# Designing a nanobody against a GatB/YqeY domain-containing protein

Target, a GatB/YqeY domain-containing protein from Myxococcota: MLSDEIKARMMAAMKAKKVVEKEVLSVALGEIQTEQARSGEAMKDDGVEKILRKLVKSNRETIAVTEDEARATTLTEEVAILEALLPQTLDESQIIAALAPVAEDIKAAAADGPATGVAMKHLKSEGAAVDGKTVALAVKKMRA

Starting nanobody, numbered sequentially along its chain: EVQLVESGGGLVQAGGSLRLSCVASGITISTSALAWYRQPPGNERDWVATILDEEIDYADSVKGRFTVSRDNAKNTLYLQMNSLEPEDTATYYCWDIFRRIWGQGTLVTVSS

A model of the two together, with the target as the first chain:
């Protein structure tokens, strides 16, 4: 389970004196624990992934606006640690390539919404790891 | 309000024993992840031991000499320190992993 991997990596970071890794993983575990206490259920990997992606997004937003170079460096290191725990999602170019078998159906759809639906159905049937926002951008580009 | 209060520190001769307590309020210690750290004079805080999901792990320098335990009825974490050495001289802290909250610390001095 991904939560067990996070716990194991935090423990290793404590032993190795990796302060940034220990701190960011303790934040993730704190959020997991809070949600488990609220729901009464152990969190599945999908829920853990959502927490990790939320933390990545928050860090990137702060990096984009901060004038503190040391803080930006720390937040960037945190992003790398968190992303190493996530499955890799396809980028826009990779999504466009994966959609080739249904490209004509995507272009023929009445609007971007239905076209994105066709794309998502195909990508799910292939077991592709994708972000819905990136798929929508890829579909728009294909239909341009 | 979450608070951690360490106690039980003091002066002890090398080879001696001491038990530290960390009394928690605002959290339930049986469902918490907690660690012991220590800060030798003039040095950084060093990890000593962790209890997480009933798993207990120790730094190599204290393994076999220190034991972590909990008393859920008293909401208290303990650190039993045996075979103390002058190098164990430090301020000892407990740390809540999930909330990232420190106690105030308790001083342990081991004389030769």
């Amino acid at each position: 389970m991904l939560s067990d991997e996070i716990k194991a990596r935090m423990m290793a970071a404590m032993k190795a004196k990796k302060v940034v890794e220990k701190e960011v993983l303790s934040v993730a575990l704190g959020e997991i624990q809070t949600e488990q206490a609220r729901s009464g259920e152990a969190m599945k990997d999908d829920g853990v992934e959502k927490i990790l992606r939320k933390l990545v997004k928050s860090n990137r937003e702060t990096i984009a606006v901060t004038e503190d170079e040391a803080r930006a460096t720390t937040l960037t290191e945190e992003v790398a640690i968190l992303e190493a725990l996530l499955p890799q999602t396809l980028d826009e170019s990779q999504i466009i390539a994966a959609l080739a078998p249904v490209a004509e159906d995507i272009k023929a759809a009445a609007a971007d919404g239905p076209a994105t639906g066709v794309a998502m159905k195909h990508l799910k049937s292939e077991g592709a790891a994708v972000d819905g926002k990136t798929v929508a951008l890829a579909v728009k580009k294909m239909r341009a | 309000e979450v608070q951690l209060v360490e106690s039980g520190g003091g002066l002890v001769q090398a080879g001696g024993s001491l038990r530290l307590s960390c009394v928690a309020s605002g959290i339930t210690i049986s469902t918490s992840a907690l660690a012991w750290y220590r800060q030798p004079p003039g040095n950084e805080r060093d990890w000593v031991a962790t209890i997480l999901d009933e798993e207990i792990d120790y730094a190599d320098s204290v393994k076999g000499r220190f034991t972590v335990s909990r008393d859920n009825a008293k909401n208290t974490l303990y650190l039993q320190m045996n075979s103390l050495e002058p190098e164990d001289t430090a301020t000892y802290y407990c740390w809540d992993i999930f909330r990232r909250i420190w106690g105030q610390g308790t001083l342990v001095t081991v004389s030769s």

Nothing here is measured; every structure and outcome is a computed prediction.

## T50D/R100K

Problem: Rank T50D/R100K against the incumbent, the best design so far. Which is predicted to bind more strongly?

Solution: The incumbent, by far. Its T50 (CDR2) packs on target M11, while R100 (CDR3) forms a salt bridge with target E23 and lies against S26 and V27. The variant finds no reliable pose, perhaps because aspartate puts charge against a greasy methionine and lysine lacks arginine's broad tip.

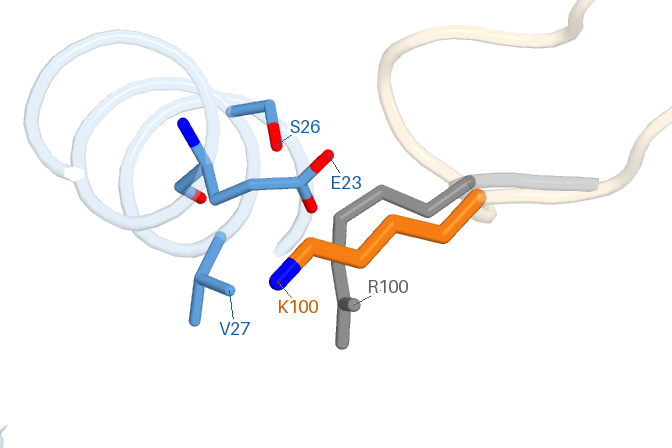
R100K laid onto the earlier pose near target E23, S26 and V27, with the old side chain gray, the new orange and the target blue. The close-ups each come from a single predicted structure, whose polar contacts are dashed; the text follows the consensus of the predictions, so the two can differ.

## I97W/R100F

Problem: Suppose I97W/R100F is introduced. What happens to predicted binding?

Solution: It weakens sharply, with no dependable pose. Tryptophan may be too bulky where CDR3's I97 meets target M10, and phenylalanine cannot replace R100's salt bridge.

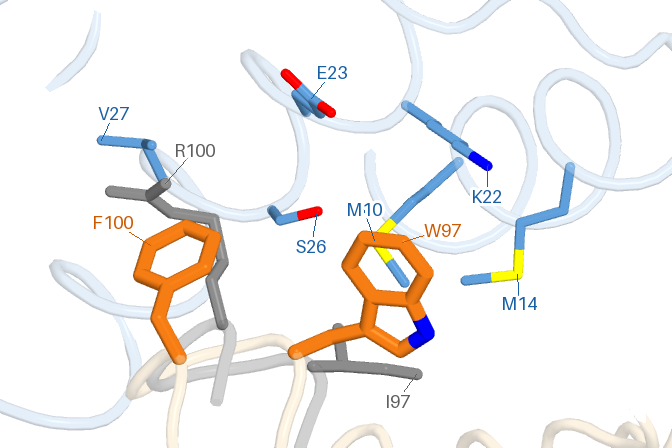
I97W/R100F near target M10, M14, E23 and S26.

## T50N/L52D/R100Y

Problem: Is T50N/L52D/R100Y preferred over the incumbent for engaging the target?

Solution: No, it is predicted to bind far worse and is not placed convincingly. L52 in CDR2 rests on target K7 and M11. Making this patch more polar probably costs packing, while tyrosine removes the charge facing target E23.

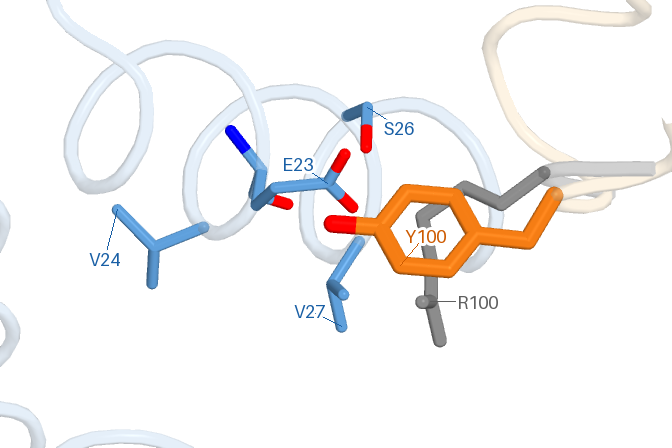
R100Y laid onto the earlier pose near target E23, S26 and V27.

## D57Q/I97Y/F98K

Problem: I need a binder at least as good as the incumbent. Does D57Q/I97Y/F98K clear that bar?

Solution: No, it is predicted to fall far short. D57 (CDR2) pairs with target K15 and touches M11, and F98 (CDR3) covers target L29, G30 and Q33. Losing that charge and ring, or enlarging I97, could explain why no clear pose emerges.

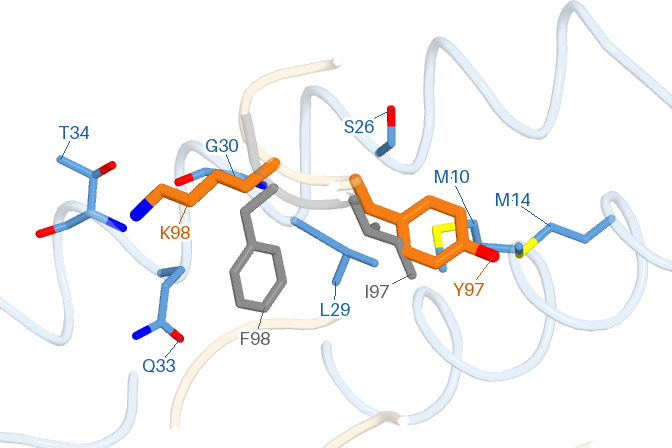
I97Y/F98K laid onto the earlier pose near target M10, L29 and Q33.

## T31R/D57E/F98R

Problem: How does T31R/D57E/F98R compare with the incumbent in predicted affinity?

Solution: It falls far below, and its placement is uncertain. T31 (CDR1) only grazes target Q33, and D57E keeps its charge. Trading the F98 ring for a charged chain is therefore a plausible, unproven cause.

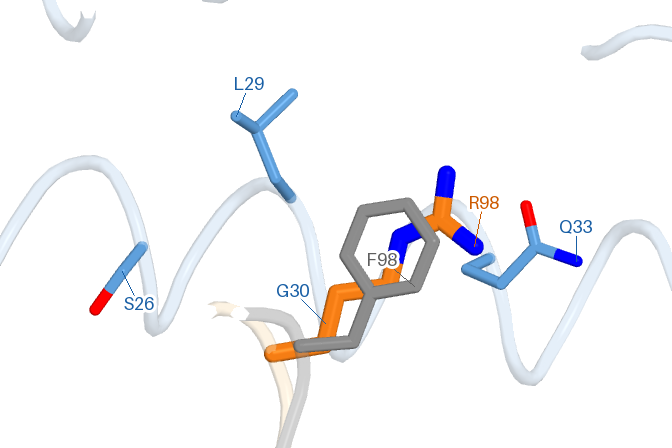
F98R laid onto the earlier pose near target L29, G30 and Q33.

## A35L/R100L

Problem: What happens to binding in the A35L/R100L variant?

Solution: It likely goes down, and the nanobody relocates. A35 (CDR1) brushes target M14, whereas L35 meets target G113 and P114, and L100 meets M120, K121 and K124. Added bulk or the lost R100 salt bridge may disfavor the original site.

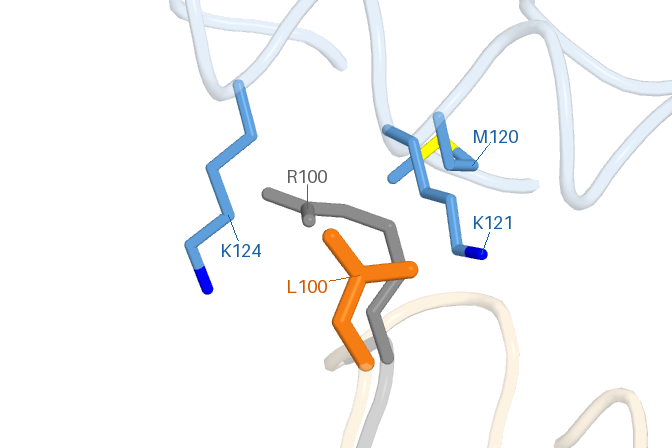
R100L near target M120, K121 and K124, with the old binder laid onto the new pose.

## L52M/E55L

Problem: Rank L52M/E55L against the incumbent. Which is predicted to bind more strongly?

Solution: The variant, which becomes the incumbent. M52 keeps leucine's contacts with target K7 and M11. In the same loop, E55 has no steady partner, but L55 packs on M11. Binder T50 and I97 gain target M14 and W95 gains M10, while Y37 leaves M14 and D57 leaves M11. Fuller hydrophobic cover of the methionines may explain the gain, though neither swap is tested alone.

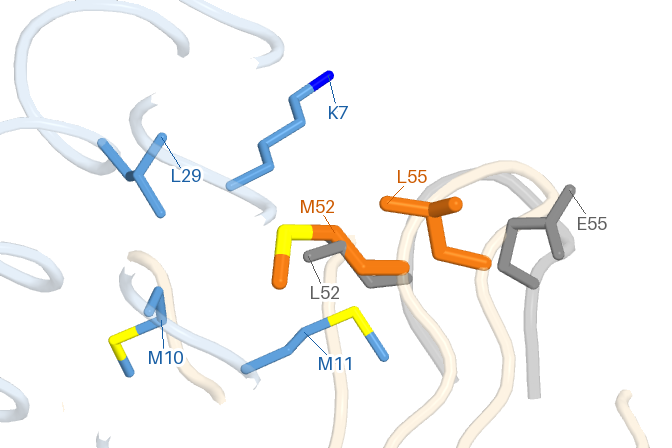
L52M/E55L near target K7, M10 and M11.

## D53N/F98Y

Problem: Suppose D53N/F98Y is introduced. What happens to predicted binding?

Solution: Little changes, so the incumbent stays. In CDR2, D53's salt bridge to target K7 dwindles to a glancing touch, while Y98 keeps phenylalanine's contacts. Binder R100 loses its bridge to target E23, and the I97 backbone gains a hydrogen bond to target S26. These changes may offset each other.

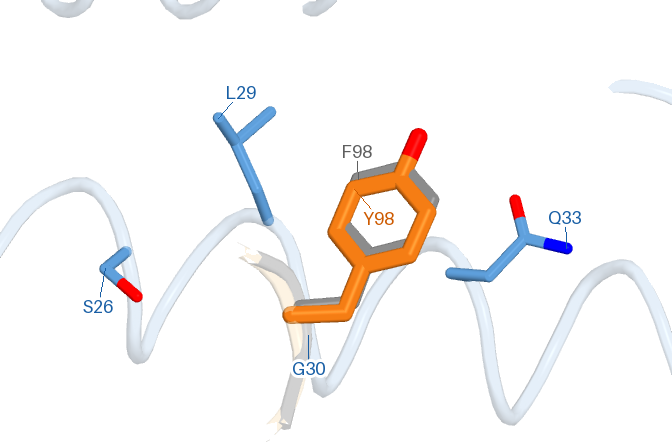
F98Y near target L29, G30 and Q33.

## L55I/F98I

Problem: Is L55I/F98I preferred over the incumbent?

Solution: No, predicted binding is far worse. I55 still meets target M11, but I98 no longer reaches Q33. Binder I97 and R100 lose packing on target S26 and V27, respectively. A new salt bridge from binder D60 to K15 and an I97 backbone hydrogen bond to S26 apparently cannot compensate.

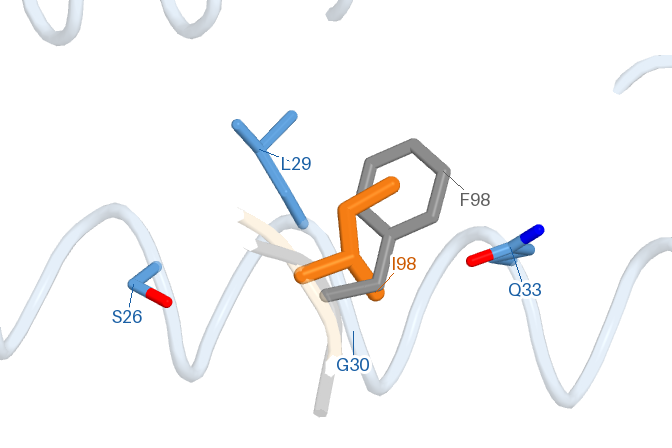
F98I near target L29, G30 and Q33.

## T50V/F98I

Problem: Does T50V/F98I at least match the incumbent?

Solution: No, it is predicted to fall far short. V50 keeps target M11 and M14, I98 keeps L29, G30 and Q33, and binder Y37 regains M14. The contacts do not explain this drop, though a branched side chain may fit less snugly than a flat ring.

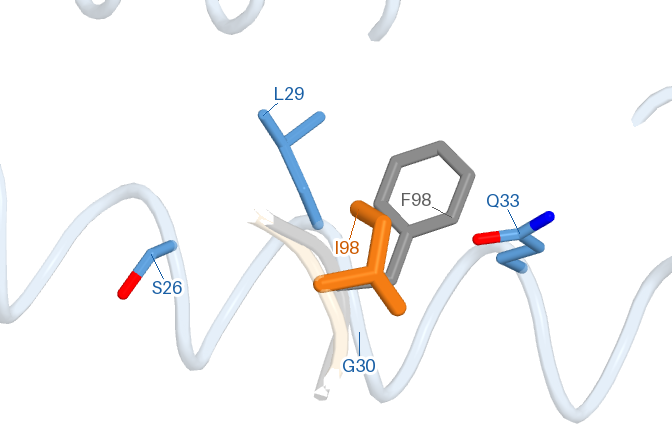
F98I beside target S26, L29, G30 and Q33.

## D53E/Y58D/F98W

Problem: How does D53E/Y58D/F98W compare with the incumbent in predicted affinity?

Solution: It falls short. E53 preserves the bridge to target K7, and CDR2 position 58 only skims K15 before and after. W98 keeps target L29 and Q33 but loses G30, and binder I97 comes off S26, hinting that the larger ring sits less well.

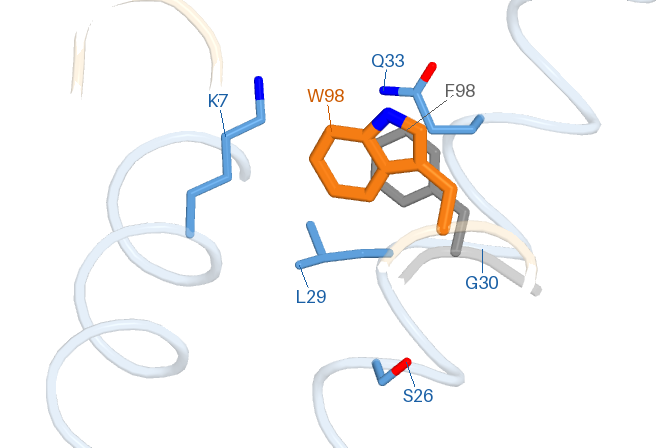
F98W near target S26, L29, G30 and Q33.

## T31S/T50I/F98I

Problem: What happens to binding in the T31S/T50I/F98I variant?

Solution: It likely plunges, with no trustworthy pose. T31S alters a marginal contact, and T50I adds bulk against target M11 and M14. Every design containing F98I fares far worse, which casts suspicion on that swap without isolating it.

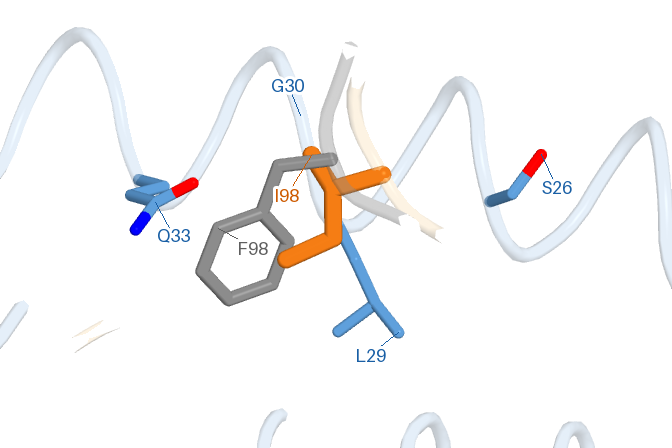
F98I with target L29, G30 and Q33.

## T50R/D53A/I97S

Problem: Rank T50R/D53A/I97S against the incumbent. Which is predicted to bind more strongly?

Solution: The incumbent, by a wide margin; the variant has no settled pose. Arginine brings charge to the methionine patch, alanine cannot pair with target K7, and serine offers little to cover target M10, M14 and S26. Any of these may contribute.

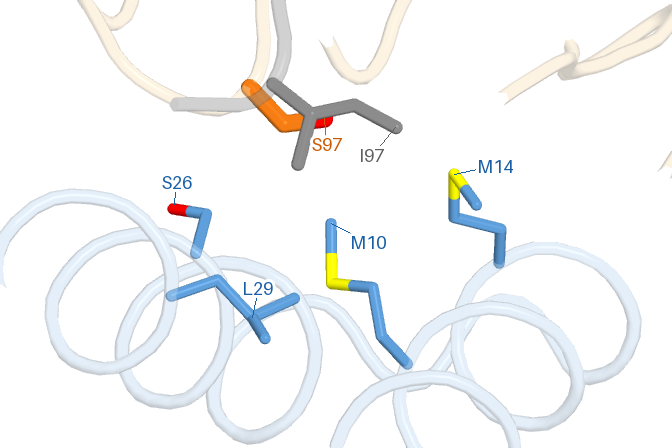
I97S laid onto the earlier pose near target M10, M14 and S26.

## I29V/A33G/F98Y

Problem: Suppose I29V/A33G/F98Y is introduced. What happens to predicted binding?

Solution: It improves, making this the incumbent. Binder positions 29 and 33 (CDR1) have no steady target contact before or after. Y98 holds target L29 and Q33 but leaves G30, binder D53 adds packing on K7, and the I97 backbone hydrogen-bonds to S26. Smaller CDR1 side chains may let the loops settle, but credit cannot be assigned: D53N/F98Y, which shares the tyrosine, only ties.

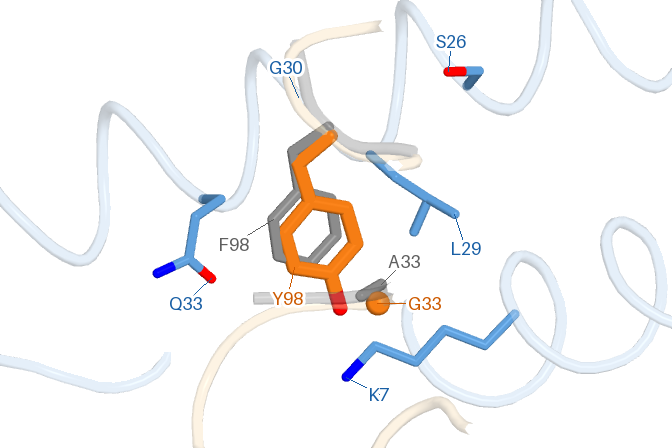
A33G/F98Y near target K7, S26, L29 and Q33.

## T50S/I97H

Problem: Is T50S/I97H preferred over the incumbent?

Solution: No, it is predicted to bind far worse. S50 keeps target M11 but loses M14. H97 retains M10 and the backbone hydrogen bond, trading S26 packing for M14. Although binder L55 gains target A8, W95 (CDR3) loses M10 and K22, suggesting that the more polar pair loosens the hydrophobic center.

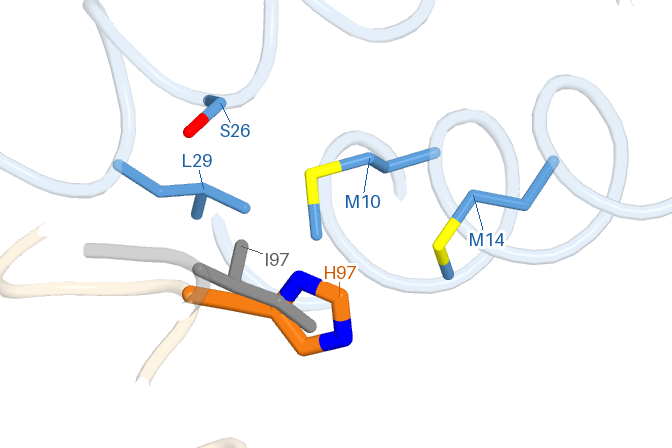
I97H near target M10, M14 and S26.

## L55D/D57N

Problem: Does L55D/D57N at least match the incumbent?

Solution: No, it is predicted to fall far short. L55 packs on target K7 and M11, whereas D55, like the original glutamate, makes no lasting contact. N57 touches M11 but gives up the K15 salt bridge, and binder M52 loses M11. Lost packing and lost charge pairing may both matter.

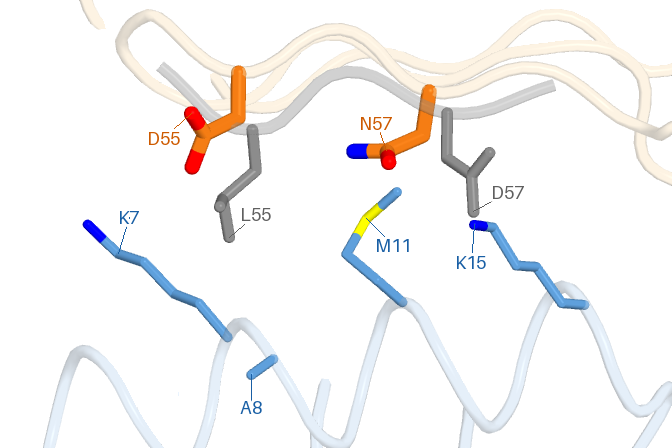
L55D/D57N near target K7, M11 and K15.

## D57W/W95M/R99L

Problem: How does D57W/W95M/R99L compare with the incumbent in predicted affinity?

Solution: It falls far below, with no credible pose. R99 (CDR3) hardly meets target Q33, so likelier causes are the loss of D57's bridge to target K15 and of W95's broad ring against M10 and K22.

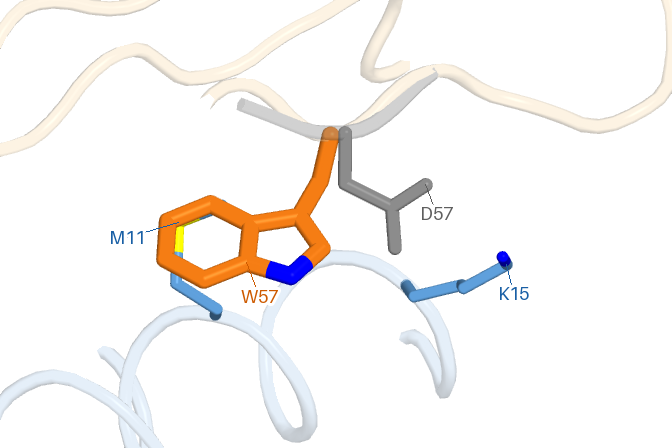
D57W laid onto the earlier pose near target M11 and K15.

## M52D/D57E

Problem: What happens to binding in the M52D/D57E variant?

Solution: It likely goes down, and the pose changes. M52 covers target K7, M10 and M11, but D52 pairs with target K54, close to the like-charged E31. E57 leaves K15 for target T34 and R38. As with L52D, aspartate seems ill-suited to the methionine patch.

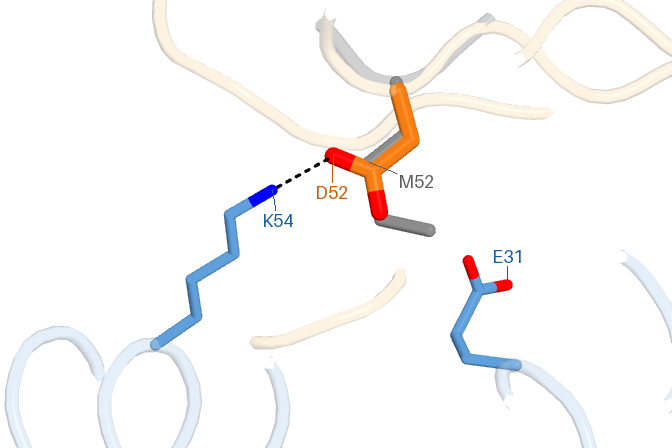
M52D near target E31 and K54, with the old binder laid onto the new pose.

## The resulting design

The best design carries I29V/A33G/L52M/E55L/F98Y: EVQLVESGGGLVQAGGSLRLSCVASGITVSTSGLAWYRQPPGNERDWVATIMDELIDYADSVKGRFTVSRDNAKNTLYLQMNSLEPEDTATYYCWDIYRRIWGQGTLVTVSS

It is predicted to bind far better than the start, with moderate confidence in the modelled interface.

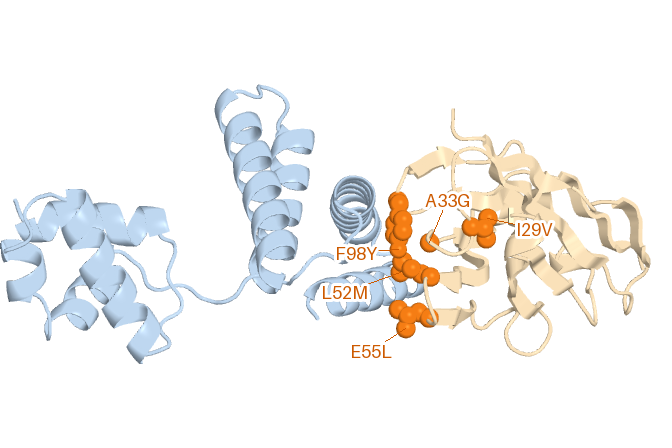
The final complex, with the target pale blue, the binder pale orange and the changed side chains as orange spheres.

## What this target wants

The predictions favor hydrophobic cover for the helical patch of target M10, M11 and M14. The binder supplies it through framework W47, compact T50, flexible M52, L55, W95 and I97. At binder position 98, they favor phenylalanine or tyrosine against target L29 and Q33.

At the rim, the favored design pairs D53 with target K7 and D57 with K15, although one design without the D53 bridge ties. Its R100 packs on target S26 and V27 and hydrogen-bonds to the S26 backbone, so arginine seems useful even without the original E23 salt bridge.

The predictions discourage charge at binder positions 50, 52 and 55, and isoleucine, tryptophan or a positive charge at 98. Every design replacing T50, D57, I97 or R100 also fares worse. Because all swaps come in groups, these preferences remain inferences.